# Designing a minibinder for a C2H2-type domain-containing protein

The target is a C2H2-type domain-containing protein from Pieridae, or possibly one domain of it.

Target sequence: MIPALRRPKVLTSNNSPIKFMILTLKNGKKLVVSSDSFHSIMNIEHKYNCMVCKTEFDFDDEHKANHKKLETHKQKLTLYPHKEDFEENLIRQLDTETCYCTICGVSLSTHSLMRHLSAGVHKMELIKAKNRAYTYKPLE

Starting binder: GEEEEEEEAYGRYTDVREFESNDPSERYDSRERRFTQLLAKFEATGKLSEKEKEEMKELMKELENDPEFREILAYLKANPDLMRRLEDFLERQ

Predicted starting complex, target first:
């Protein structure tokens, strides 16, 4: 029997906990996504890439946290808002050829978007985002 | 109309808050998340970069032996055509 390999976990304050964002849509529905996904930050080839800023930076939590705080980054998030037509699917259009799905945390070609939205993985991740929002209890 | 302009300006939400999960039963396994991201990309495009393909191969080795992958394994078992397409893709040189 081969023993199970070690896997990373979010455990304690000595390991940074996973940060989430709770979003309340105009129709009152709530979704929970990871903070990285909301900020359009992906790990590509062992570097963080911010898809709205089109920049990459070192694969470490301090650089990522600092990037999320930048005013230029916040302005870019506003410049590429989640498009109204896609509702709770949370799709940003980054340019004519590229969009970003905040639910799944992935960038996709624009012509593959409809296939992605109908795919089982996207639907499963959307259900998870809704379920987390349904069970969310804010700290008092 | 003006209502449409306001929706574009504000985006799709009236409130956005950040939080950290304090529930120890809430797990966020980075390997499962990464596998799910790669699977979503493959499902939509049929393509992964060479490094993404290598990552996927490594994560596939862990899938059957780790209970943290139970949900994604159940999804793949319910979708045998997707699983076959993925395996065929990963075997190509």
């Amino acid at each position: 029997m081969i023993p199970a390999l070690r896997r990373p976990k979010v455990l304690t304050s000595n390991n940074s906990p996973i940060k989430f964002m709770i979003l309340t849509l105009k129709n009152g529905k709530k979704l929970v996504v990871s903070s990285d996904s909301f900020h359009s930050i992906m790990n590509i080839e062992h570097k963080y890439n911010c898809m709205v800023c089109k920049t990459e930076f070192d694969f470490d939590d301090e650089h990522k946290a600092n990037h999320k705080k930048l005013e230029t980054h916040k302005q870019k998030l506003t410049l590429y808002p989640h498009k109204e037509d896609f509702e709770e699917n949370l799709i940003r259009q980054l340019d004519t050829e590229t969009c970003y799905c905040t639910i799944c945390g992935v960038s996709l070609s624009t012509h593959s978007l409809m296939r992605h939205l109908s795919a089982g993985v996207h639907k499963m991740e959307l259900i998870k985002a809704k379920n987390r929002a349904y069970t969310y209890k804010p700290l008092e | 109309g003006e209502e449409e302009e306001e929706e574009e300006a504000y985006g799709r939400y009236t409130d956005v808050r950040e939080f950290e999960s304090n529930d120890p039963s809430e797990r966020y396994d980075s390997r499962e998340r990464r596998f799910t991201q790669l699977l979503a990309k493959f499902e939509a495009t049929g393509k992964l970069s060479e490094k993404e393909k290598e990552e996927m191969k490594e994560l596939m080795k862990e899938l059957e032996n780790d209970p943290e992958f139970r949900e994604i394994l159940a999804y793949l078992k319910a979708n045998p055509d997707l699983m076959r397409r993925l395996e065929d893709f990963l075997e190509r040189q």

All structures and binding changes here are computed predictions, and none has been checked by measurement.

## The binder's strand and first helix

What happens with R to Q at position 12, E to D at 18, F to A at 19 and A to M at 44? Loop residue R12 lies against target H82, K83 and E84. On the strand, E18 hydrogen-bonds to target S35, and F19 meets target F20, I22, V32 and Y136. Helical A44 touches target H116.

Prediction: Essentially no change, so the starting design remains the current lead. The binder shifts, Q12 reaches the backbone of target K26 and E87, and D18 pairs with target L139. These new bonds may offset the missing aromatic ring.

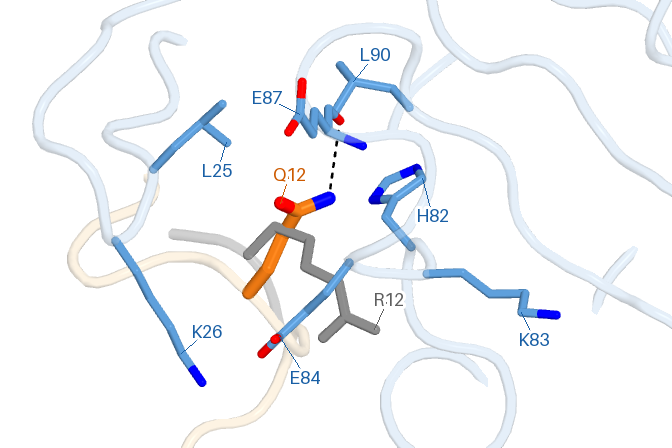
R to Q at position 12 near target K26, H82 and E84, with the old side chain gray, the new one orange and target residues blue. In every panel, a dashed line is a polar contact in that particular model; some don't hold up in repeat predictions, and the text doesn't count them.

How does a variant fare with E to Q at position 6, D to N at 15, R to Y at 33 and T to F at 36? Loop residue E6 grazes target K26, and strand residue D15 pairs with target T24. On the first helix, R33 bonds to target S37 and E125, while T36 rests against that same glutamate.

Prediction: A large loss. The pose moves, F36 meets target M124, and Y33 only brushes the target. Tyrosine cannot replace arginine's salt bridge, which is one likely cost.

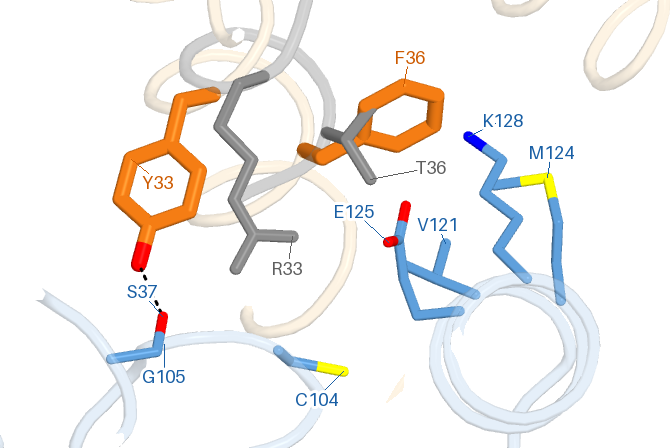
R to Y at position 33 and T to F at 36, near target S37, M124 and E125.

What follows from E to A at position 26, E to D at 43 and A to S at 44? Loop residue E26 forms a salt bridge with target R132. Helical E43 hydrogen-bonds to the backbone of target G120 and V121, and A44 adjoins target H116.

Prediction: The variant shows a loss. S44 keeps its neighbor, but A26 gives up the salt bridge, and D43 holds only a backbone bond to target R115. Aspartate is probably too short to reach glutamate's partners.

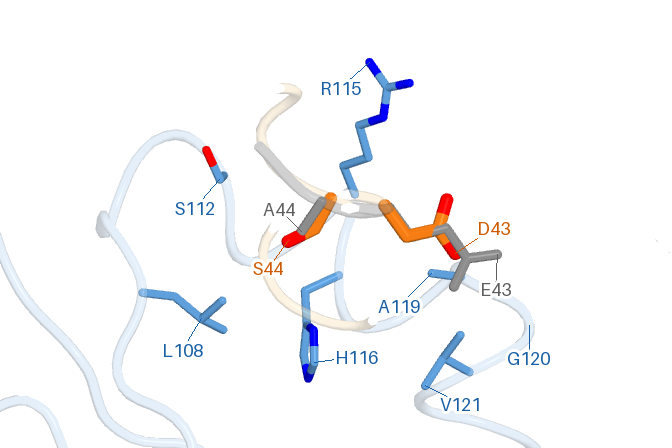
E to D at position 43 and A to S at 44, near target R115, H116 and V121.

What about E to D at position 7, D to T at 15 and R to G at 33? Loop residue E7 sits near the like-charged target E84, D15 pairs with target T24, and R33 links target S37 and E125.

Prediction: A loss results. T15 adds a hydrogen bond to target T24, but D7 and G33 make no lasting contact. Glycine removes the arginine's bonds and may also loosen the helix.

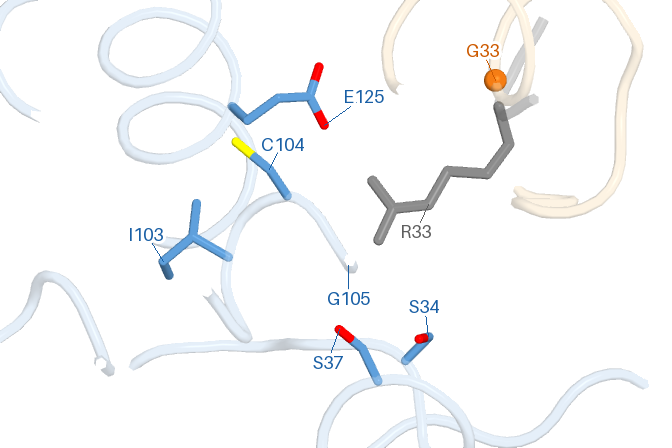
R to G at position 33, near target S37 and E125.

## The binder's loops and their neighbors

What comes of R to G at position 12, D to E at 15, E to F at 26 and T to V at 36? R12 bonds to the backbone of target H82, D15 pairs with target T24, E26 bridges to target R132, and T36 touches target E125.

Prediction: A gain, and this variant becomes the current lead with all four mutations. F26 settles among target F20, V32, R132 and Y136, and E15 forms a salt bridge with target K30. V36 keeps its contact, while G12 makes almost none. Covering a largely nonpolar patch with a ring plausibly helps, though no mutation is tested alone.

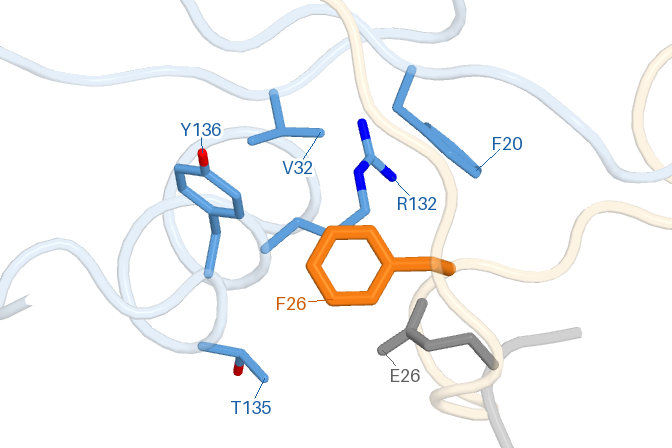
E to F at position 26 near target F20, V32, R132 and Y136, with the old binder overlaid on the new pose.

How does the current lead respond to A to K at position 9, E to D at 20, F to R at 26 and K to H at 41? The backbone of loop residue A9 bonds to target T78, and strand residue E20 touches target K19. F26 covers the patch around target F20, and helical K41 grazes target L108.

Prediction: The loss is large. D20 gains a salt bridge with target K19, but K9 loses the backbone bond and R26 hardly meets the patch. A positive charge probably suits neither that greasy surface nor the nearby target R132.

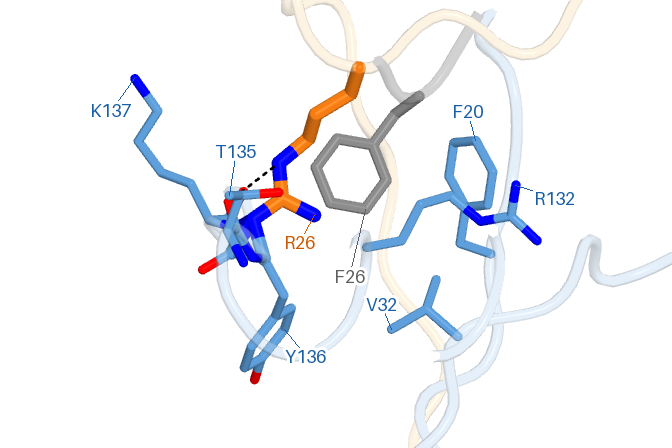
F to R at position 26, near target F20, R132 and Y136.

What is the effect of E to A at position 18, D to E at 23 and E to Q at 71? E18 touches target K19 and M21 and bonds to target S35. Loop residue D23 has no stable partner, while E71, on the third helix, bridges to target K128.

Prediction: This brings a large loss. A18 retains only target M21, E23 stays unengaged, and Q71 loses the salt bridge. Removing polar anchors from separate parts of the interface may explain it.

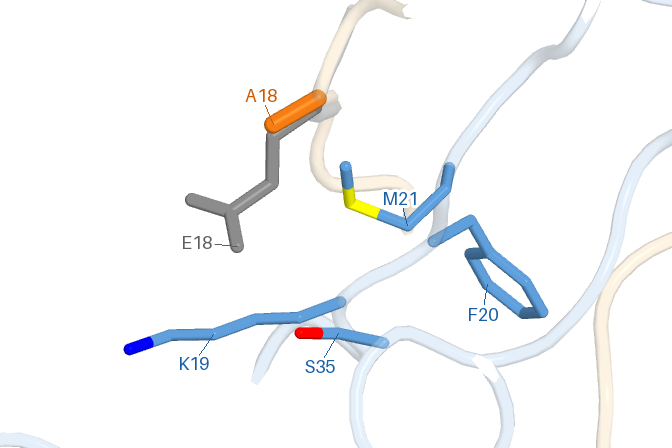
E to A at position 18, near target K19, M21 and S35.

Where do G to S at position 12, R to G at 27 and E to M at 43 lead? G12 skims target L25 and K26, and loop residue R27 has no regular contact. E43 touches target A119 and bonds to the backbone of target V121.

Prediction: To a large loss. S12 reaches target E84, but G27 and M43 make only glancing contact. Methionine cannot reproduce glutamate's hydrogen bond, and glycine may make the loop floppier.

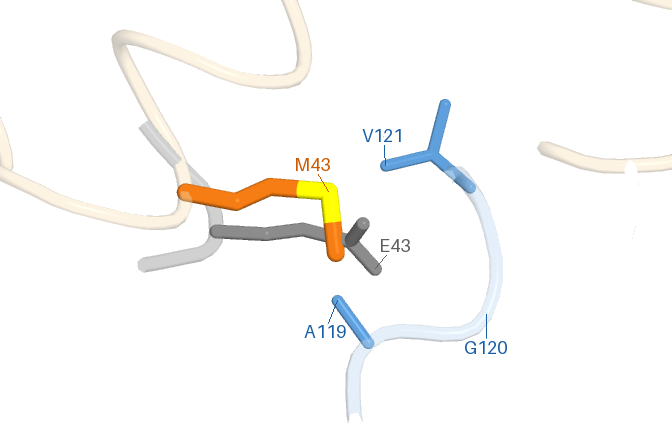
E to M at position 43, near target A119, G120 and V121.

## Along the paired strand and beyond

What happens with A to V at position 9, V to I at 16 and A to F at 40? A9 bonds to target T78, strand residue V16 rests on target L23 and F38, and helical A40 lightly touches target H116 and V121.

Prediction: A large loss. I16 adds target M21 and F40 meets target V106 and H116, but V9 disengages. Binder F26, V36 and L39 also lose contacts, suggesting that the added bulk disturbs the surrounding fit.

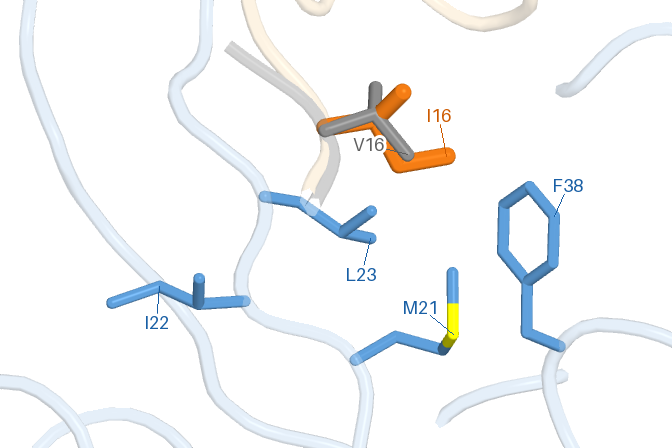
V to I at position 16, near target M21, L23 and F38.

How about F to M at position 19, E to Q at 20, R to Q at 27 and R to E at 34? F19 meets target F20, I22, V32 and Y136, and E20 touches target K19. R27 is unengaged, while helical R34 brushes target M42 and N43.

Prediction: The variant suffers a large loss. M19 no longer reaches target V32, Q20 keeps its neighbor, and E34 bridges to target R6. These modest changes do not readily explain the drop, especially since alanine at 19 was tolerated in a shifted pose.

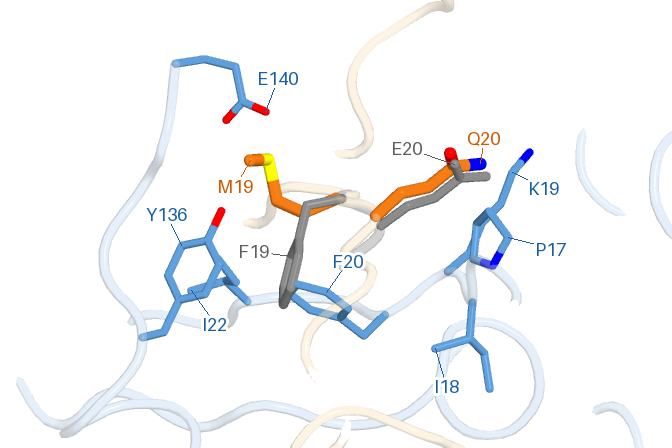
F to M at position 19 and E to Q at 20, near target K19, F20, I22 and Y136.

What follows from R to F at position 17, F to V at 26 and E to P at 71? Strand residue R17 pairs with target I22 and bonds to target Y136, F26 covers the nonpolar patch, and E71 bridges to target K128.

Prediction: The result is a large loss. F17 keeps the pairing but drops the bond to target Y136, and V26 misses target V32 and Y136. Valine seems too small for the patch, while P71 removes a salt bridge and may strain its helix.

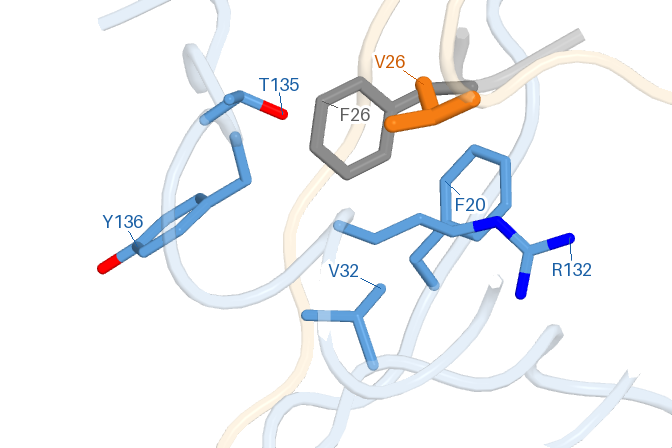
F to V at position 26, near target F20, V32 and Y136.

What comes of T to A at position 14, E to Q at 20 and Y to I at 28? Strand residue T14 bonds to target T24 and touches target K26, and E20 adjoins target K19. Loop residue Y28 lies against target F20 and bonds to target R132.

Prediction: A gain makes this the current lead, carrying all three mutations forward. A14 keeps the backbone pairing, Q20 adds target P17, I28 stays on target F20, and binder S25 now meets target T135. Smaller side chains may let the strand and loop seat better, though the contacts give no clear cause.

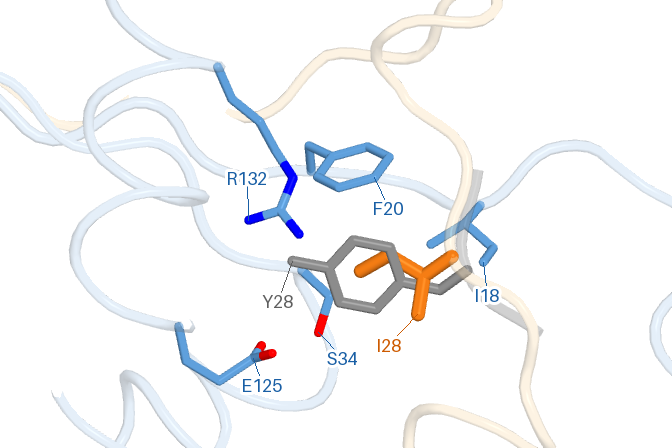
Y to I at position 28, near target F20 and R132.

## The rim and the central contacts

How does a variant fare with E to Q at position 2, R to Y at 27 and K to S at 47? All sit in loops: E2 grazes target L139, R27 grazes target F20, and K47 has no consistent partner.

Prediction: No real change, and the current lead stays. Y27 finds target V10, while Q2 and S47 remain free. These peripheral side chains probably contribute little here.

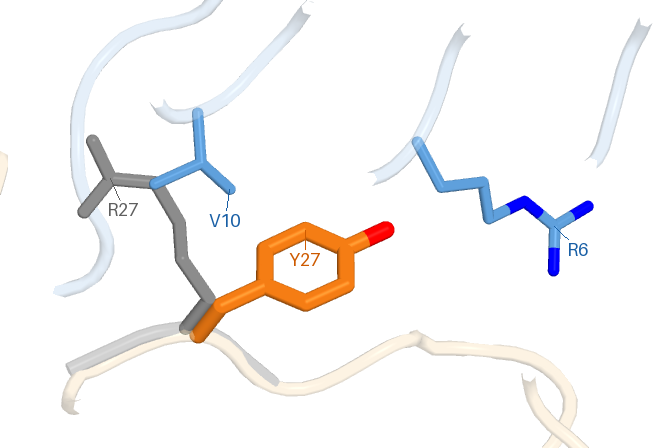
R to Y at position 27, near target R6 and V10.

What about A to I at position 14, R to H at 34, V to E at 36 and A to F at 40? A14 pairs with target T24, and V36 touches target E125. R34 lightly meets target M42 and N43, as A40 does target V106 and V121.

Prediction: A large loss follows. The pose shifts, with I14 against target L25 and K26, H34 out of contact and F40 on target V121. E36 bridges to target K128 but sits beside the like-charged E125. Repulsion and crowding may both contribute.

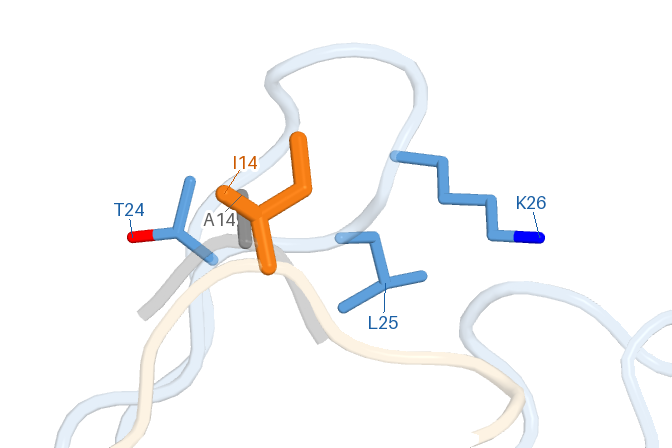
A to I at position 14, near target T24, L25 and K26.

What is the effect of E to Q at position 2, E to V at 7 and S to E at 25? Among these loop residues, E2 skims target L139, E7 is free, and S25 touches target T135.

Prediction: Binding is about unchanged, so the mutations are not kept. V7 meets target M21 and E25 adds target R132, but such contacts may be too exposed to matter.

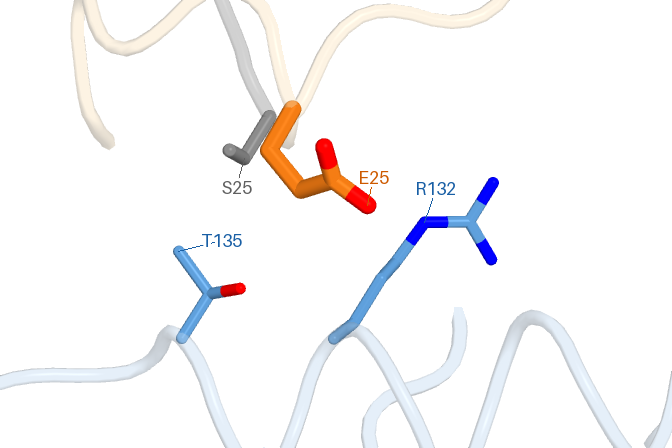
S to E at position 25, near target R132 and T135.

What happens with F to Y at position 19, R to G at 33, K to R at 51 and I to L at 72? F19 meets the cluster that includes target V32, and R33 bonds to target S37, I103, C104 and E125. On later helices, K51 bridges to target E45 and I72 brushes target V121 and M124.

Prediction: The loss is large. R51 preserves its bridge and L72 leans on target M124, but Y19 misses target V32 and G33 loses every partner. The arginine's removal is a likely cause, consistent with the other variants that replace it.

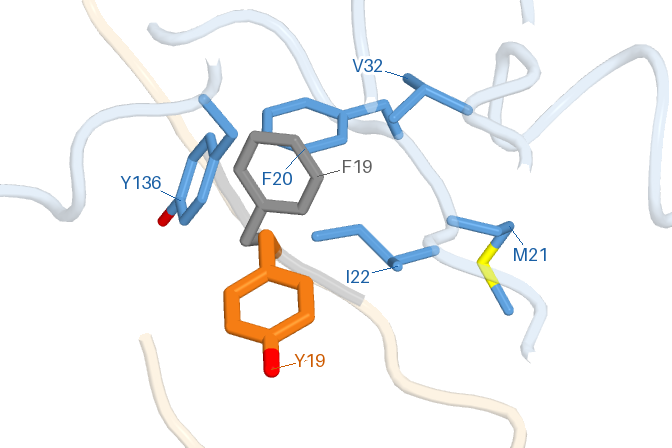
F to Y at position 19, near target F20, I22, V32 and Y136.

## What the target favors

The best design overall, a predicted gain over the start with a confidently modelled interface, carries G12, A14, E15, Q20, F26, I28 and V36.

Final binder: GEEEEEEEAYGGYAEVREFQSNDPSFRIDSRERRFVQLLAKFEATGKLSEKEKEEMKELMKELENDPEFREILAYLKANPDLMRRLEDFLERQ

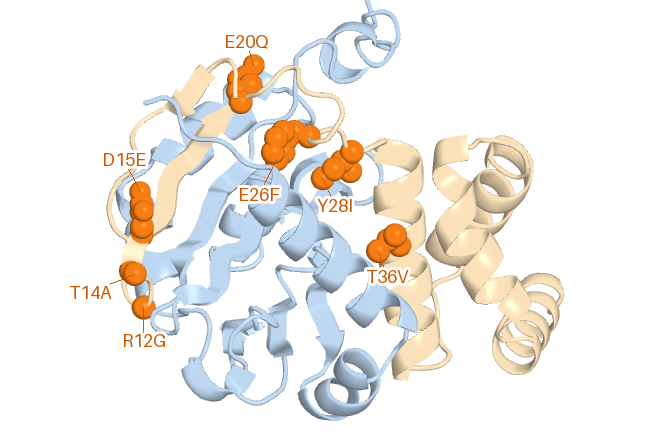
The final complex, with the target pale blue, the binder pale orange and side chains that differ from the start as orange spheres.

Because mutations come in groups, each preference is an inference. The predictions favor a binder strand, positions 14 to 19, that pairs with target F20 to T24, with a small residue at 14 and a nonpolar one at 16. They favor phenylalanine at binder position 26 for the patch formed by target F20, V32 and Y136. Binder F19 shares that patch, although one shifted variant manages without it.

On the binder's helices, the predictions favor arginine at 33 for target S37 and E125, a compact uncharged residue at 36, alanine at 40, glutamate at 43 near target A119 to V121, and glutamate at 71 for target K128. They disfavor small or charged residues at 26, phenylalanine at 36 or 40, an acid at 36, and the removal of these polar anchors. Extra contacts at the rim bring no clear predicted gain.